Interviewer: The target is a YolD-like family protein from Peribacillus: MHTAMEFSSTVKFTVWKDGFDWEYTGMIHRLDPITNLIYLELEKEKGHIIKIKFQDIVSVEVNPTEGY

The starting nanobody, numbered sequentially, is: QVQLQESGGGLVQAGGSLRLSCAASGRTLGLLAMGWFRQAPGKEREFVAAIELLGGITKYVDSVKGRFTISRDNSKNTVYLEMNSLKPEDTAVYYCGAGNYGARYMIDEEKYAYWGQGTQVTVSS

The two are predicted to dock like this:
């Protein structure tokens, strides 16, 4: 499995979808490199899992702890 | 705070092979891409190859396609550039970059927040 993306933290993805950049924040439930999907459990709607295609990911921010 | 350590550069004859390594350490969580750029004397730095760290999507500049292969070992936070059939025009300082932008931006050097110090590759005839 991809060690750099084994998250125990909240992540915010920026995703290109339908002509716009969308932000989704939550915890990674599943990463599937065969289907190229991330299953993200949304922070705002616990139990609500969305699918994000790897190629649609613009950027990621790991739950910001101020880097001092 | 991500540190990138390059290795594997050197002097090689045309037609030869070389393998560059770039090991990432520190806060590597959230890195989405790692790649190689090169700068020859008197030229602008140019994209060479990159790999997207989630699904392994790769991109190459046309002049190295079929000769160079980028790969990753995520358990070591390391990417490799295998360079075969080297030509004198491949002579350059090779820089490793890493960032939190995905496959859409792999060729855009400004999207890479972290850089190594560079390793010299010299290809003689």
């Amino acid at each position: 499995m991809h060690t750099a993306m084994e998250f125990s933290s909240t992540v915010k993805f920026t995703v290109w979808k339908d002509g716009f950049d969308w932000e989704y924040t939550g915890m990674i439930h599943r990463l599937d490199p065969i289907t190229n999907l991330i299953y993200l459990e949304l922070e705002k709607e616990k139990g609500h899992i969305i699918k994000i295609k790897f190629q649609d990911i613009v950027s990621v921010e790991v739950n910001p702890t101020e880097g001092y | 705070q991500v540190q990138l350590q390059e290795s594997g550069g050197g002097l090689v004859q045309a037609g030869g092979s070389l393998r560059l390594s770039c090991a990432a350490s520190g806060r590597t969580l959230g890195l989405l891409a790692m790649g190689w750029f090169r700068q020859a004397p008197g030229k602008e730095r140019e994209f060479v190859a990159a790999i997207e760290l989630l699904g392994g999507i790769t991109k190459y500049v046309d002049s190295v396609k079929g000769r160079f292969t980028i790969s990753r070992d995520n358990s070591k936070n390391t990417v490799y550039l295998e360079m075969n059939s080297l030509k004198p025009e491949d002579t350059a300082v090779y820089y490793c970059g890493a960032g939190n932008y995905g496959a859409r931006y792999m060729i855009d050097e400004e999207k890479y927040a972290y850089w190594g110090q560079g390793t010299q590759v010299t290809v003689s005839s």

All structures, and all judgements of whether binding rises, falls or holds, are computed rather than measured.

One mutant combines I57E and A103P. The binder's Ile57 in CDR2 has no steady contact, and its Ala103 in CDR3 grazes target Ile57. Does this help, hurt or neither?

Designer: It is predicted to help, and becomes the baseline. Glu57 stays unengaged, while Pro103 packs against target Phe54 and Gln55. Proline may also stiffen the loop, though neither mutation is tested alone.

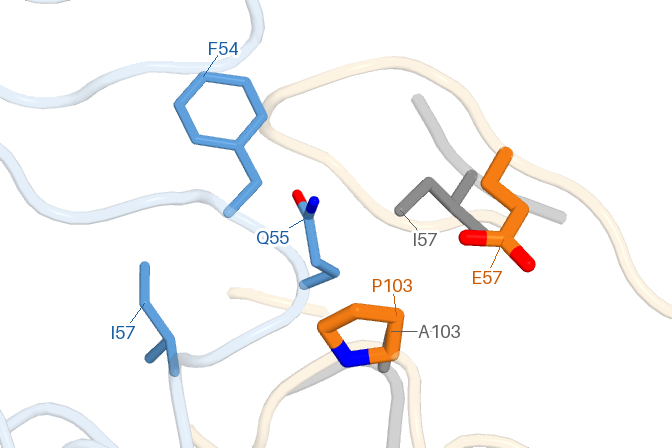
A103P and I57E near target Phe54, Gln55 and Ile57, with old side chains gray, new ones orange and target residues blue. Here and below, any dashes link polar atoms that lie close in one sampled model; the text goes by what most predictions agree on, which may be fewer bonds.

Interviewer: Next are N100D and Y101F in CDR3. Asn100 hydrogen-bonds to target Val60's backbone, and Tyr101 rests against target Val58 and Ser59. Favourable or unfavourable?

Designer: Strongly unfavourable in the prediction, with no reliable pose. Aspartate lacks asparagine's side-chain hydrogen-bond donor and phenylalanine lacks the hydroxyl; either loss could matter.

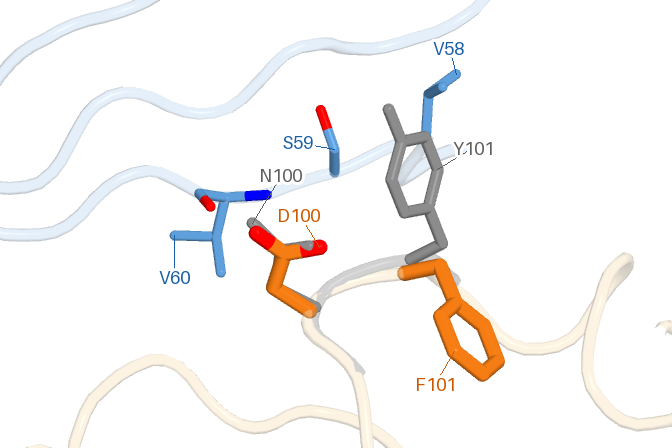
N100D and Y101F beside target Val58, Ser59 and Val60.

Interviewer: Is binding gained or reduced with G55T and Y105F? Gly55 in CDR2 skims target Asn36 and Phe54; Tyr105 in CDR3 lies against target Val58.

Designer: Predicted binding is sharply reduced. Yet Thr55 packs against target Phe54 and Phe105 still meets Val58, so the contacts don't explain it.

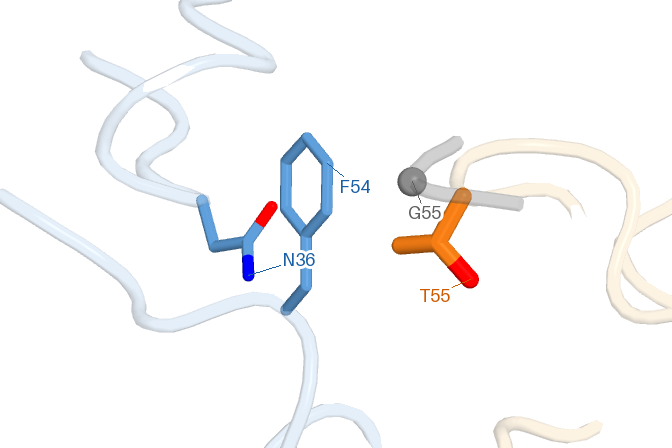
G55T beside target Asn36 and Phe54.

Interviewer: Is binding impaired by Y101M and G102S? Tyr101 contacts target Val58 and Ser59, and neighbouring Gly102 forms a backbone hydrogen bond with that valine.

Designer: Yes, severely, in the model, and no dependable pose emerges. Serine may crowd the backbone pairing, or methionine may poorly replace the flat ring.

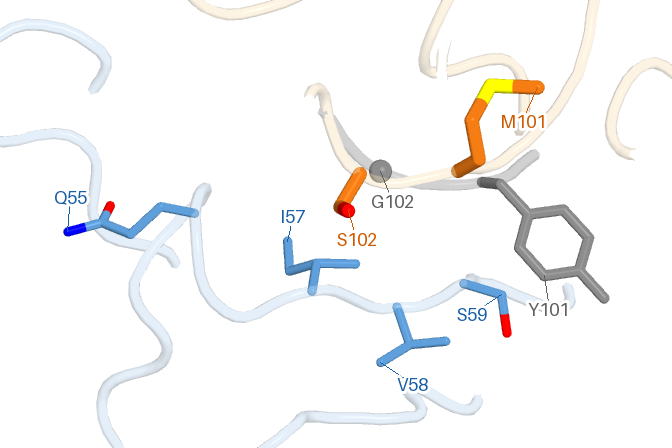
G102S and Y101M, laid onto the earlier pose, with target Gln55, Ile57, Val58 and Ser59.

Interviewer: Y101F with Y105F removes the hydroxyls from two tyrosines touching target Val58. Tighter or looser than the baseline?

Designer: Far looser, as computed, without a convincing pose. Y105F kept a pose earlier, so suspicion falls on losing Tyr101's hydroxyl, although no hydrogen bond to the target explains that.

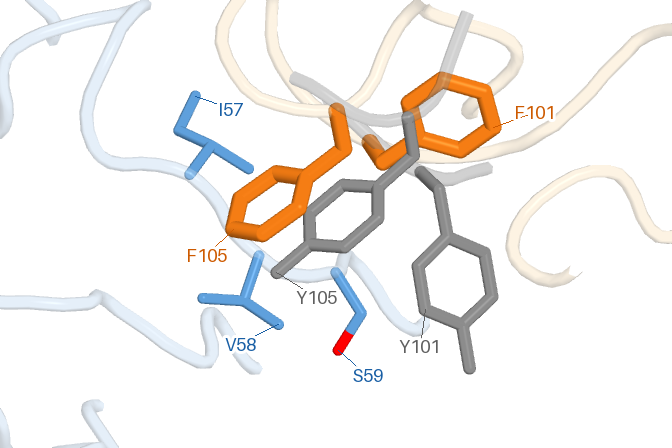
Y101F and Y105F with target Ile57, Val58 and Ser59.

Interviewer: Rate R27H with R104L. In the baseline, CDR1's Arg27 forms a salt bridge with target Glu66, while CDR3's Arg104 forms one with target Asp56 and leans on Trp16.

Designer: The pair is predicted to hurt. Neither replacement holds a steady contact, and losing both charge pairs plausibly accounts for the drop.

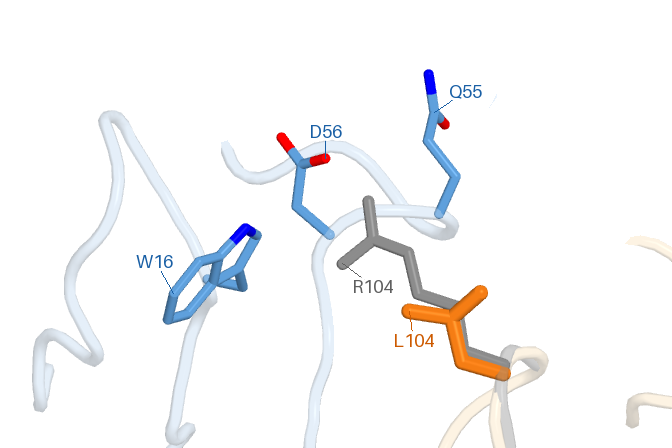
R104L with target Trp16, Gln55 and Asp56.

Interviewer: Are L29Y and R104W favourable? Leu29 in CDR1 packs against target Glu6 and Val62, and Arg104 against target Trp16 and Asp56.

Designer: They look very unfavourable, with no credible modelled pose. The larger rings may not fit, and tryptophan cannot keep the salt bridge.

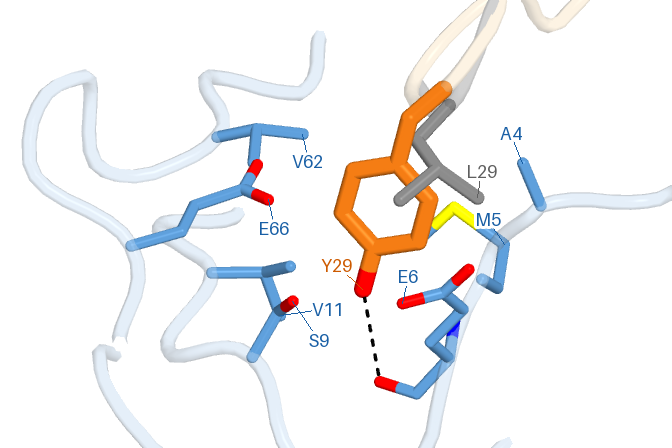
L29Y with target Ala4, Met5, Glu6, Ser9, Val11, Val62 and Glu66.

Interviewer: Do L31V and Y105W gain or lose binding? The binder's Leu31 in CDR1 has no steady partner, and Tyr105 touches target Val58.

Designer: They lose it, by prediction. Val31 brushes target Met1 and Trp105 still meets Val58. The bigger ring finds no new partner, but the cause is unclear.

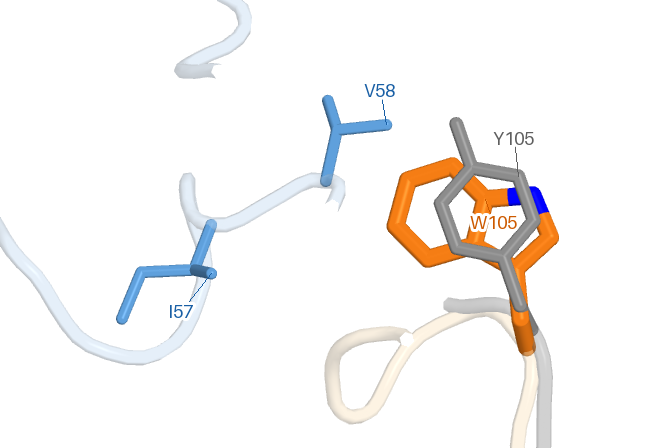
Y105W beside target Ile57 and Val58.

Interviewer: Do P103L and R104K impair binding? Pro103 sits against target Phe54 and Gln55, and Arg104 against target Trp16 and Asp56.

Designer: No, predicted binding is about preserved, and the baseline stays. The pose shifts: Leu103 keeps target Gln55, while Lys104 only grazes Trp16 and Gln55. The salt bridge therefore seems dispensable in this pose.

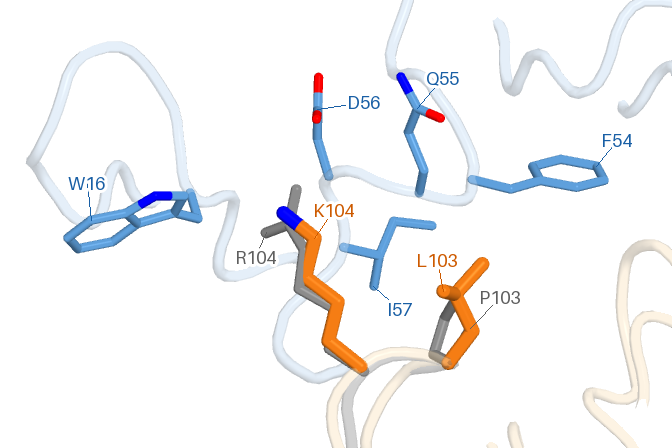
P103L and R104K with target Trp16, Phe54, Gln55, Asp56 and Ile57.

Interviewer: Tighter or looser with E52I and Y105F? Glu52 in CDR2 lightly touches target Phe54, and Tyr105 contacts target Val58.

Designer: Looser, in the prediction. Ile52 makes no steady contact, and Phe105 keeps target Val58. Isoleucine's branching might sit awkwardly, but the contacts say little.

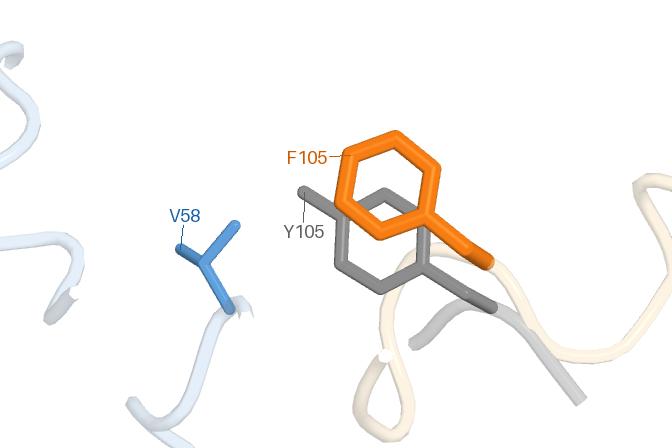
Y105F beside target Val58.

Interviewer: Do N100Y and R104L help or hurt? Asn100 bonds to target Val60's backbone, and Arg104 engages target Trp16 and Asp56.

Designer: They are predicted to hurt badly, leaving no trustworthy pose. The earlier R104L mutant kept one, which hints that tyrosine cannot replace the compact, hydrogen-bonding Asn100.

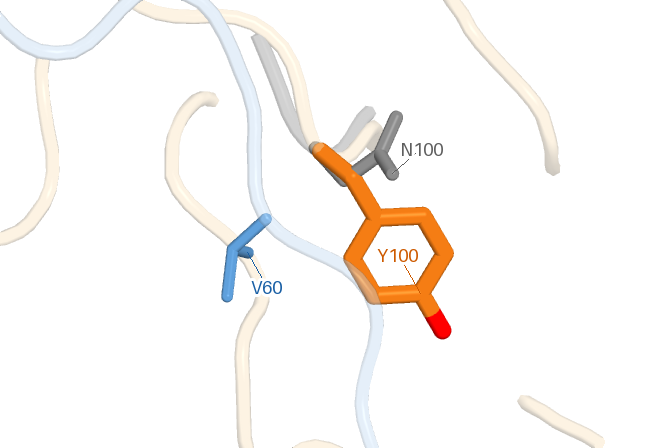
N100Y beside target Val60.

Interviewer: Is E52M with Y105F favourable or unfavourable? Again, Glu52 skims target Phe54 and Tyr105 meets target Val58.

Designer: Favourable, as modelled, and this becomes the baseline. Phe105 keeps target Val58, Tyr101 loses it, and Met52 has no steady contact. Only position 52 differs from the isoleucine mutant, so methionine suits it better, perhaps through flexibility; the contacts don't show why.

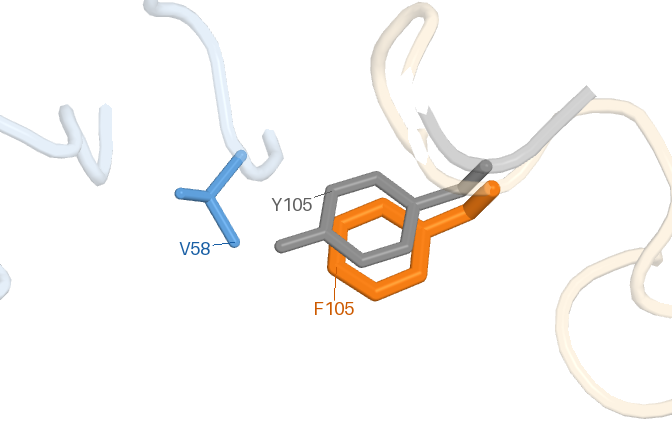
Y105F next to target Val58.

Interviewer: Is binding gained or reduced with Y101R and G102T? Tyr101 now rests on target Ser59, and Gly102 pairs with target Val58's backbone.

Designer: Greatly reduced, by prediction, with no settled pose. A charge replacing the ring, or a branched side chain replacing glycine, could disrupt pairing with that strand.

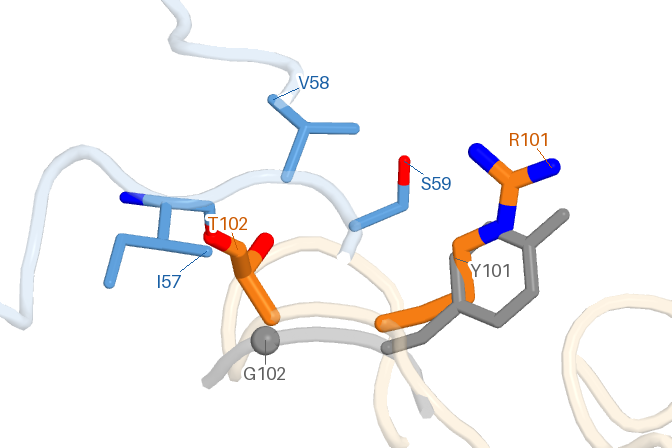
G102T and Y101R with target Ile57, Val58 and Ser59.

Interviewer: Do L54V and G55F in CDR2 impair binding? The binder's Leu54 packs against target Met1, Leu31 and Phe54, while Gly55 skims target Asn36 and Phe54.

Designer: Not at all; predicted binding is enhanced, making this the baseline. Val54 keeps target Leu31 and Phe54, and Phe55 spreads across target Leu31, Asp32, Pro33, Asn36, Leu37, Ile38 and Phe54. The binder's Met52 and Pro103 also pack against Phe54, and Tyr101 regains target Val58. The ring probably fills a largely hydrophobic patch that threonine could not, with the smaller valine perhaps making room.

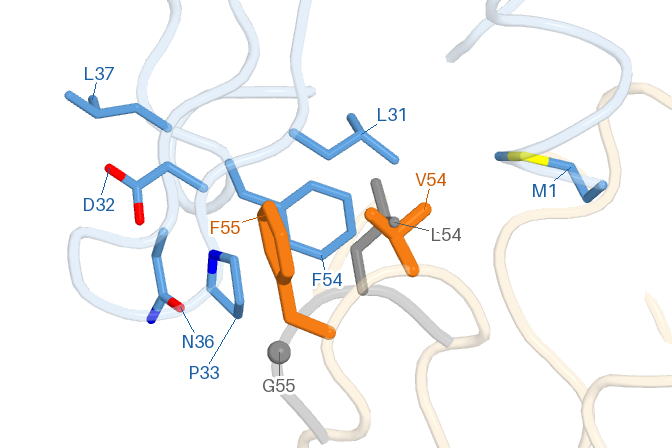
G55F and L54V with target Met1, Leu31, Asp32, Pro33, Asn36, Leu37 and Phe54.

Interviewer: Tighter or looser with F55W and R104K? Phe55 covers that patch, and Arg104 now only brushes target Trp16 and Gln55.

Designer: Much looser, as computed. Trp55 hydrogen-bonds to target Asn36 but loses Leu31, Asp32 and Leu37, and the binder's Val54 loses its packing too. Lys104 keeps the same light contacts, so an oversized ring is the likelier cause.

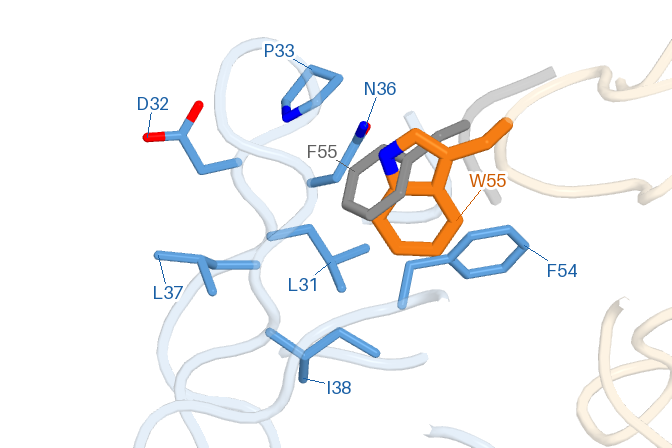
F55W with target Leu31, Asp32, Pro33, Asn36, Leu37, Ile38 and Phe54.

Interviewer: Rate G30L with L31Y in CDR1. Gly30 grazes target Met1, Met5, Val60 and Val62, and the binder's Leu31 grazes that Met1.

Designer: They are predicted to hurt. Leu30 packs against target Phe7, Val11, Val60 and Val62, while Tyr31 has no steady contact. The added packing may come at the cost of loop strain.

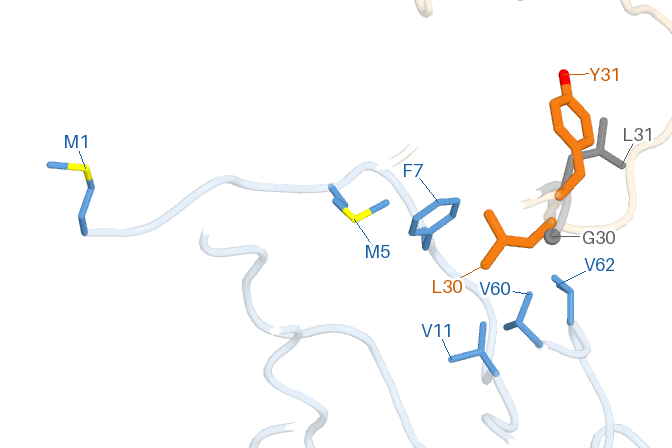
G30L and L31Y with target Met1, Met5, Phe7, Val11, Val60 and Val62.

Interviewer: Which design is best overall?

Designer: The one carrying E52M, L54V, G55F, I57E, A103P and Y105F, predicted to be far better than the start, with a confidently modelled interface: QVQLQESGGGLVQAGGSLRLSCAASGRTLGLLAMGWFRQAPGKEREFVAAIMLVFGETKYVDSVKGRFTISRDNSKNTVYLEMNSLKPEDTAVYYCGAGNYGPRFMIDEEKYAYWGQGTQVTVSS

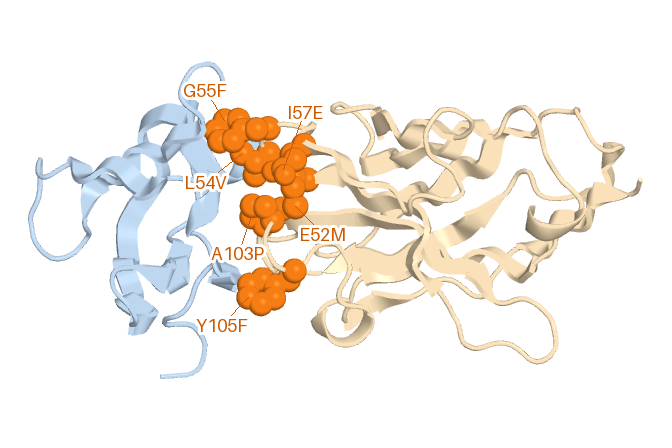
The final complex, with target pale blue, binder pale orange and changed side chains as orange spheres.

Interviewer: What does this target want from a binder?

Designer: The predictions favour pairing with the target strand from Val58 to Val60. The binder's Asn100 and Gly102 supply the hydrogen bonds, Tyr101 and Phe105 add aromatic packing, and Leu29 and Leu32 cover target Val62, Ser59 and Val60.

They also favour nonpolar side chains around target Phe54: the binder's Met52, Val54 and Pro103, with Phe55 reaching across to target Leu31 and Ile38.

They argue against altering binder positions 100 to 102, placing tryptophan at 55 or 105, or adding bulk at 29 to 31. Mutations always came in pairs, so these individual preferences remain inferences.